Side-chain substitutions in a nanobody against CHCHD7

The target was human coiled-coil-helix-coiled-coil-helix domain-containing protein 7 (CHCHD7).

Target sequence: MPSVTQRLRDPDINPCLSESDASTRCLDENNYDRERCSTYFLRYKNCRRFWNSIVMQRRKNGVKPFMPTAAERDEILRAVGNMPY

Starting nanobody, numbered sequentially along the chain: EVQLVESGGGLVQPGRSLTLSCAASGFTFSSYAMGWYRQAPGKQRELVAAISSGSTQYADSVKGRFTISRDNAKNSIYLQMNSLRPEDTALYYCAKPEYMWATYFTEQGMDYWGQGTQVTVSS

The predicted pose of the binder on its target:
């Protein structure tokens, strides 16, 4: 059976893929000097924290899917006005 | 308190098999994706295998040889390692992210780590 690993990078499931990729790219480009990449790690952490708050709100209100799809997340970010991460 | 405890490491000959276990506590086990990572001396810690609800991911170097599985009744994940090679020698760690929806498995995305179990593959 083929692996389903590509689903782990599905943007509808994983809201912070670009932030994760950016943090990995920083490490690759800077010889794994983690101190030089702290801004990317923080951005990735803040991204996960933000969408977790949205997931918790939707769970409380019974709105499914609890993790908004990529299209729904674009609408949410537009409504927030400023990038929260 | 989240605790992850790896076991099952040891010294084995090349070509043999070994099963690692990670016993988890302090969180709703079945709701979280989890992963196995390894760190060889002088190397960066790297993903070996990850499991979420309905999917698995493997490093290219272990595909076809290693299998990750989970047993929700025992709050455990396992790593079946077949056809072991000297380059599989490493300290193997179990890890989980902080949030249930997190299913992308970079090292930076894992928030809780076990102490590790040593696997040594040598003649």
């Amino acid at each position: 059976m083929p692996s389903v690993t590509q689903r782990l990078r599905d943007p509808d499931i994983n809201p912070c893929l670009s932030e994760s990729d950016a943090s990995t790219r920083c490490l690759d480009e800077n010889n794994y000097d983690r101190e030089r990449c702290s801004t990317y790690f923080l951005r990735y952490k803040n991204c996960r924290r933000f969408w977790n708050s949205i997931v918790m709100q939707r769970r409380k209100n019974g709105v499914k899917p609890f993790m908004p799809t990529a299209a729904e997340r674009d609408e949410i970010l537009r409504a927030v006005g400023n990038m929260p991460y | 308190e989240v605790q992850l405890v790896e076991s099952g490491g040891g010294l084995v000959q090349p070509g043999r098999s070994l099963t690692l276990s990670c016993a988890a506590s302090g969180f709703t086990f079945s709701s979280y994706a989890m992963g196995w990572y390894r760190q060889a001396p002088g190397k960066q810690r790297e993903l070996v295998a990850a499991i979420s609800s309905g999917s698995t991911q493997y490093a290219d170097s272990v595909k076809g040889r290693f299998t990750i599985s989970r047993d929700n009744a025992k709050n455990s994940i396992y790593l079946q390692m077949n056809s072991l090679r000297p380059e599989d020698t490493a300290l193997y760690y179990c890890a989980k992210p902080e949030y249930m929806w997190a299913t992308y498995f970079t090292e930076q995305g894992m928030d809780y780590w076990g102490q590790g179990t040593q696997v040594t593959v040598s003649s």

All structures and changes in binding described here came from calculation, not from experiment.

The first round made Q57→V in the nanobody's CDR2, where glutamine only grazed target L8. Predicted binding was stronger, and the variant became the parent, the design on which further mutations were made. Valine lightly touched target V4, while binder Y104 gained packing against target N14 and Y44, and binder W101 lost its packing against target W51. With so little direct contact, the benefit may have been indirect.

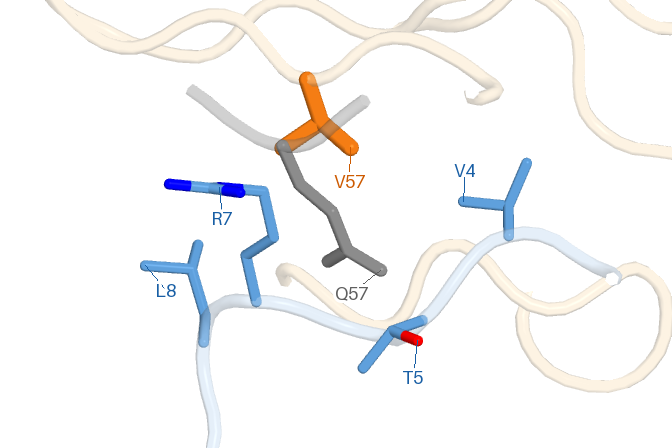
Q57→V beside target V4, T5, R7 and L8, with the old side chain in gray, the new one in orange and target residues in blue. These views use one predicted model apiece and draw its polar contacts as dashes; the text follows the consensus of the predictions, so the two can differ.

Round two tested M100→E in CDR3, where methionine had no lasting contact with the target. Predicted binding was essentially unchanged, and the parent was kept. Glutamate formed a salt bridge with target R59, and binder Q108 gained hydrogen bonds to target S23 and T24. Such polar pairings may only have repaid the cost of shedding water.

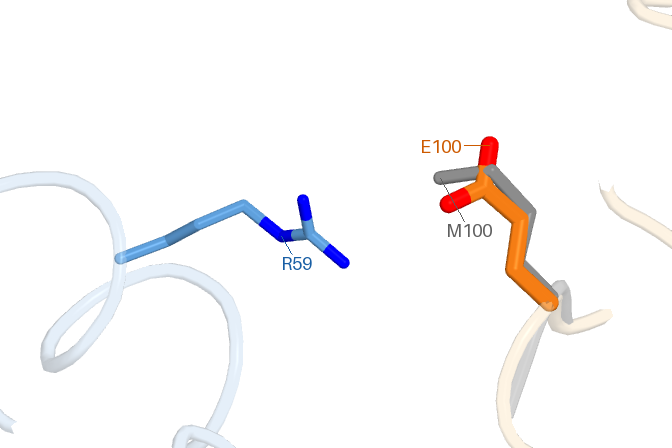
M100→E, shown with target R59.

In round three, Q108→L replaced a CDR3 glutamine that hydrogen-bonded to target R34 and lay against target F41 and Y44. The calculation showed no preference, so glutamine stayed. Leucine kept the aromatic contacts and a backbone hydrogen bond to target R48, and it reached target S23 but lost the bond to R34. New packing plausibly balanced the lost polar interaction.

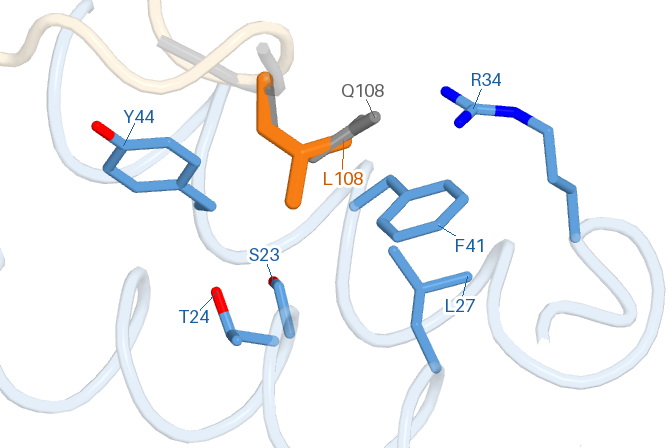
Q108→L among target S23, T24, L27, R34, F41 and Y44.

Round four returned to the unengaged CDR3 methionine with M100→W. This mutation was favored by the calculation and joined V57 in the parent. Tryptophan rested on V55 in a target helix, and binder V57 settled against target V4. The broad indole ring probably covered nonpolar surface that neither methionine nor glutamate had buried.

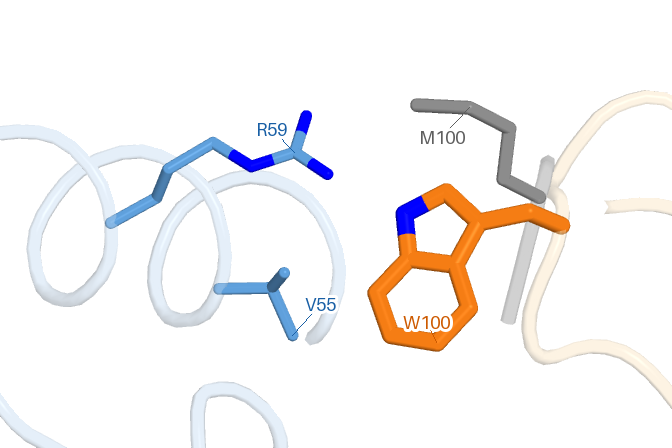
M100→W, shown with target V55 and R59.

Round five changed the next residue with W101→T. In the parent, this tryptophan packed against target P15, R48, W51, N52, V55 and M67 and hydrogen-bonded to N52. Predicted binding was far weaker, and tryptophan was retained. The variant could not be placed reliably on the target, so its contacts were unknown. Threonine was presumably much too small to fill the site.

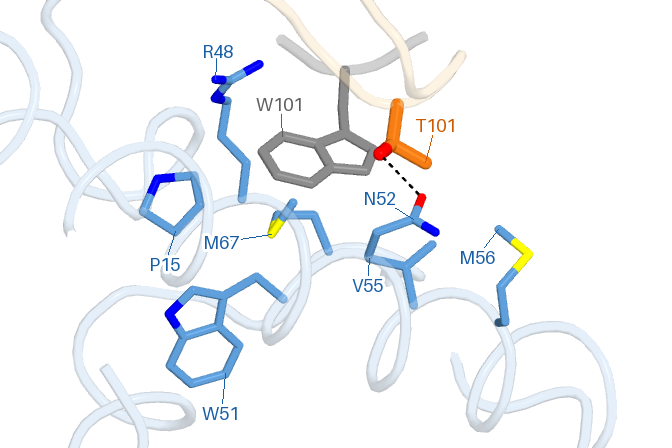
W101→T at the site formed by target P15, R48, W51, N52, V55, M56 and M67.

Round six tried Q108→M, at a glutamine that in the current parent packed only against target F41. The change was computed to be unfavorable and was dropped. Methionine reached target L27, F41 and Y44, while binder V57 lost its packing against target V4. As with leucine, extra nonpolar contact here seemed to offer no advantage, although the contacts did not clearly explain why methionine fared worse.

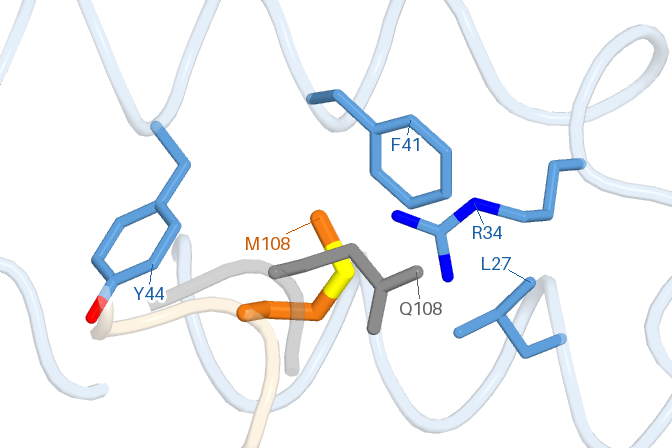
Q108→M among target L27, R34, F41 and Y44.

Round seven moved to CDR2 with S52→H, replacing a serine that made no consistent target contact. The computed effect was neutral, leaving the parent as it was. Histidine merely brushed target L8, perhaps too lightly to matter. Elsewhere, binder W100 gained contact with target F66 and binder Y104 with target C16, to no evident benefit.

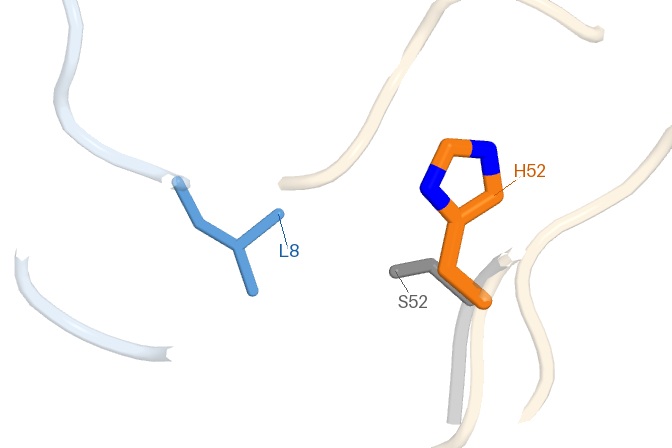
S52→H beside target L8.

In round eight, the same noncontacting serine was replaced through S52→Y. The calculation favored tyrosine, which was carried forward with V57 and W100. Its ring lay against L8 in a target loop. Being longer and more hydrophobic than histidine or serine, it was probably better able to cover the leucine.

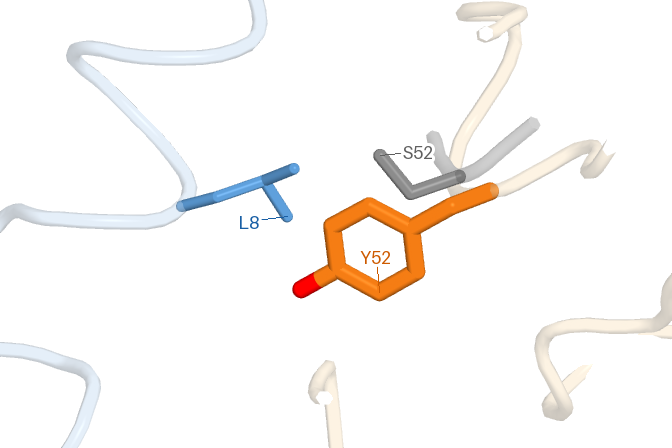
S52→Y beside target L8.

Round nine made Y104→V in CDR3. The tyrosine had packed against target S20, S23 and Y44, with hydrogen bonds to the backbone of S20 and to both backbone and side chain of target T24. Predicted binding stayed about level, and the mutation was not adopted. Valine made only glancing contact with target N14, L17, S20 and Y44. New contacts elsewhere may have compensated, since binder Q44 hydrogen-bonded to target R34 and binder W100 leaned on target R59.

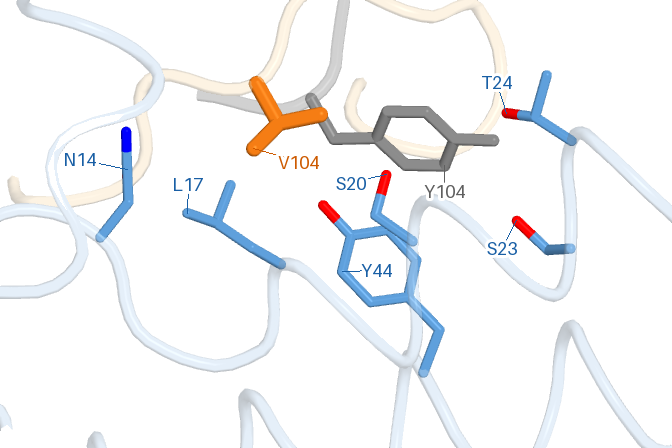
Y104→V among target N14, L17, S20, S23, T24 and Y44.

Round ten introduced T106→N at a CDR3 threonine that just reached target T24. The calculation rated the variant on a par with the parent, which was kept. Asparagine hydrogen-bonded to target S20 and Y44, while binder Y104 exchanged its packing against S20 for contacts with target P15, C16 and R48. The loop appeared to have traded interactions without a net gain.

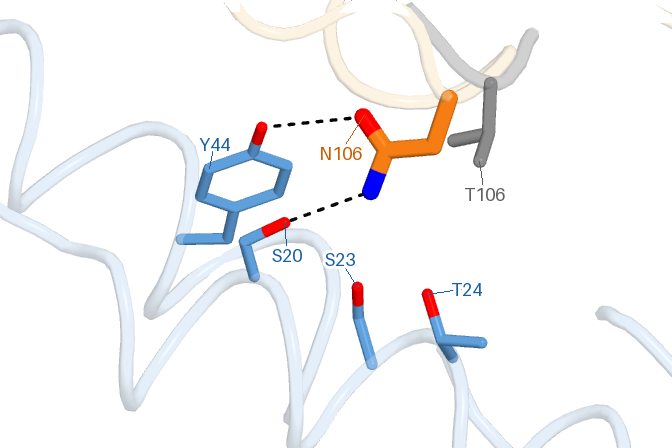
T106→N near target S20, S23, T24 and Y44.

Round eleven tested T106→D, again at the threonine that skimmed target T24. Predicted binding was much the same, and the parent stood. Aspartate also hydrogen-bonded to target S20 and Y44 and packed against the latter, while binder Y104 again gave up target S20 for C16. This suggested a similar trade with or without a negative charge.

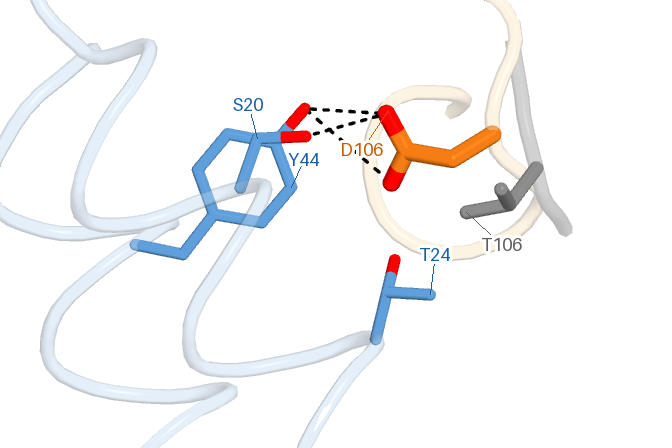
T106→D near target S20, T24 and Y44.

In round twelve, T106→S removed a methyl group from that threonine at the edge of target T24. The mutation was computed to be favorable and entered the parent alongside Y52, V57 and W100. Serine had no persistent target contact, so the contacts did not explain the gain. As the smallest residue tried here, it may have let the loop sit more comfortably.

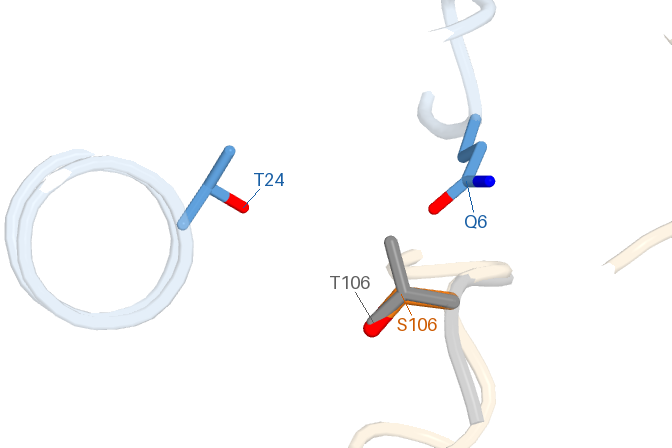
T106→S, shown with target Q6 and T24.

Round thirteen made E107→D, shortening a CDR3 side chain that formed a salt bridge with target R34. The change was neither favored nor disfavored by the calculation, and glutamate remained. Aspartate preserved the bridge, although binder framework residue Q44 lost its packing and hydrogen bond with target Y32. Either acid apparently had enough reach for the flexible arginine.

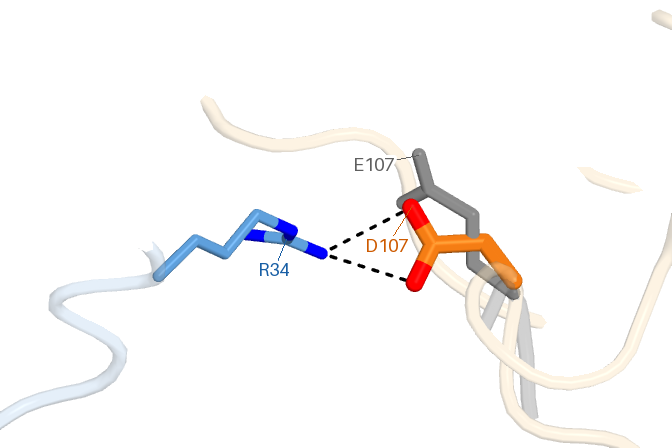
E107→D beside target R34.

Round fourteen tested W101→S, at the tryptophan still lodged among target P15, R48, W51, N52, V55 and M67 and hydrogen-bonded to N52. Serine was strongly disfavored by the calculation and was discarded. No dependable model of the complex emerged. Together with the threonine result, this suggested that a small hydroxyl side chain could not replace the indole's extensive packing.

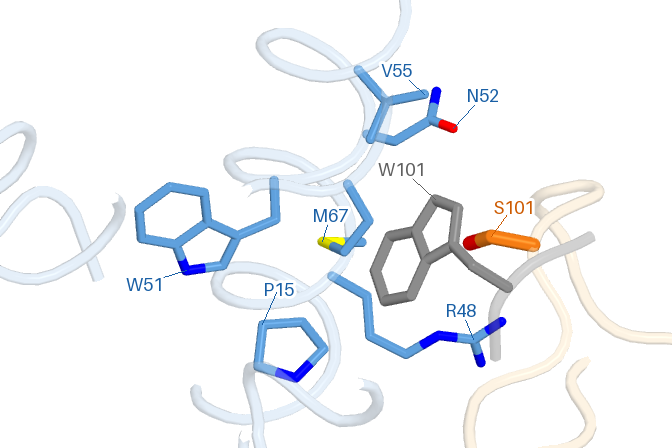
W101→S at the site formed by target P15, R48, W51, N52, V55 and M67.

The best design in the series carried S52→Y + Q57→V + M100→W + T106→S, and its predicted binding was far stronger than that of the starting nanobody.

Final sequence: EVQLVESGGGLVQPGRSLTLSCAASGFTFSSYAMGWYRQAPGKQRELVAAIYSGSTVYADSVKGRFTISRDNAKNSIYLQMNSLRPEDTALYYCAKPEYWWATYFSEQGMDYWGQGTQVTVSS

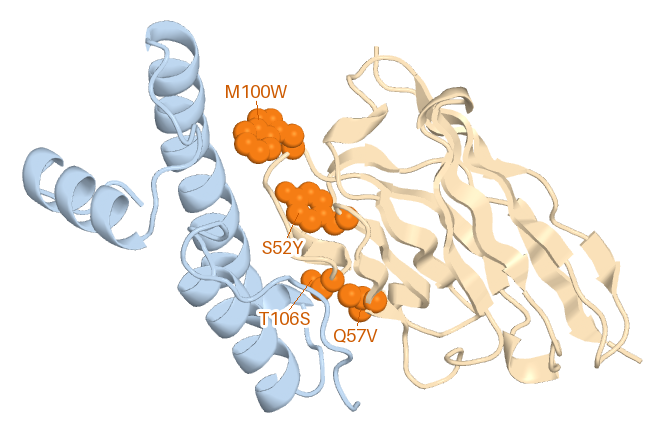
The whole final complex, with the target in pale blue, the binder in pale orange and the side chains that differ from the start as orange spheres.

For this target, the predictions favored an interface built on CDR3, above all on binder W101 in the site around target P15, W51 and M67. They also favored large aromatic side chains facing aliphatic ones, with binder W100 on target V55 and binder Y52 on target L8. Compact residues, valine and serine, were preferred at the peripheral binder positions 57 and 106.

In the confidently modelled final complex, binder Y99 lay against target R48, R49 and N52, and the binder's acidic E107 and D111 paired with target R34 and R48, respectively, although the need for that ring and those charges went untested. Binder Y104 covered target S20, S23 and Y44 but could give way to valine. The predictions argued against methionine at binder position 108 and, most strongly, against small polar residues at 101, and they gave no reward for an added salt bridge at 100 or added hydrogen bonds at 106.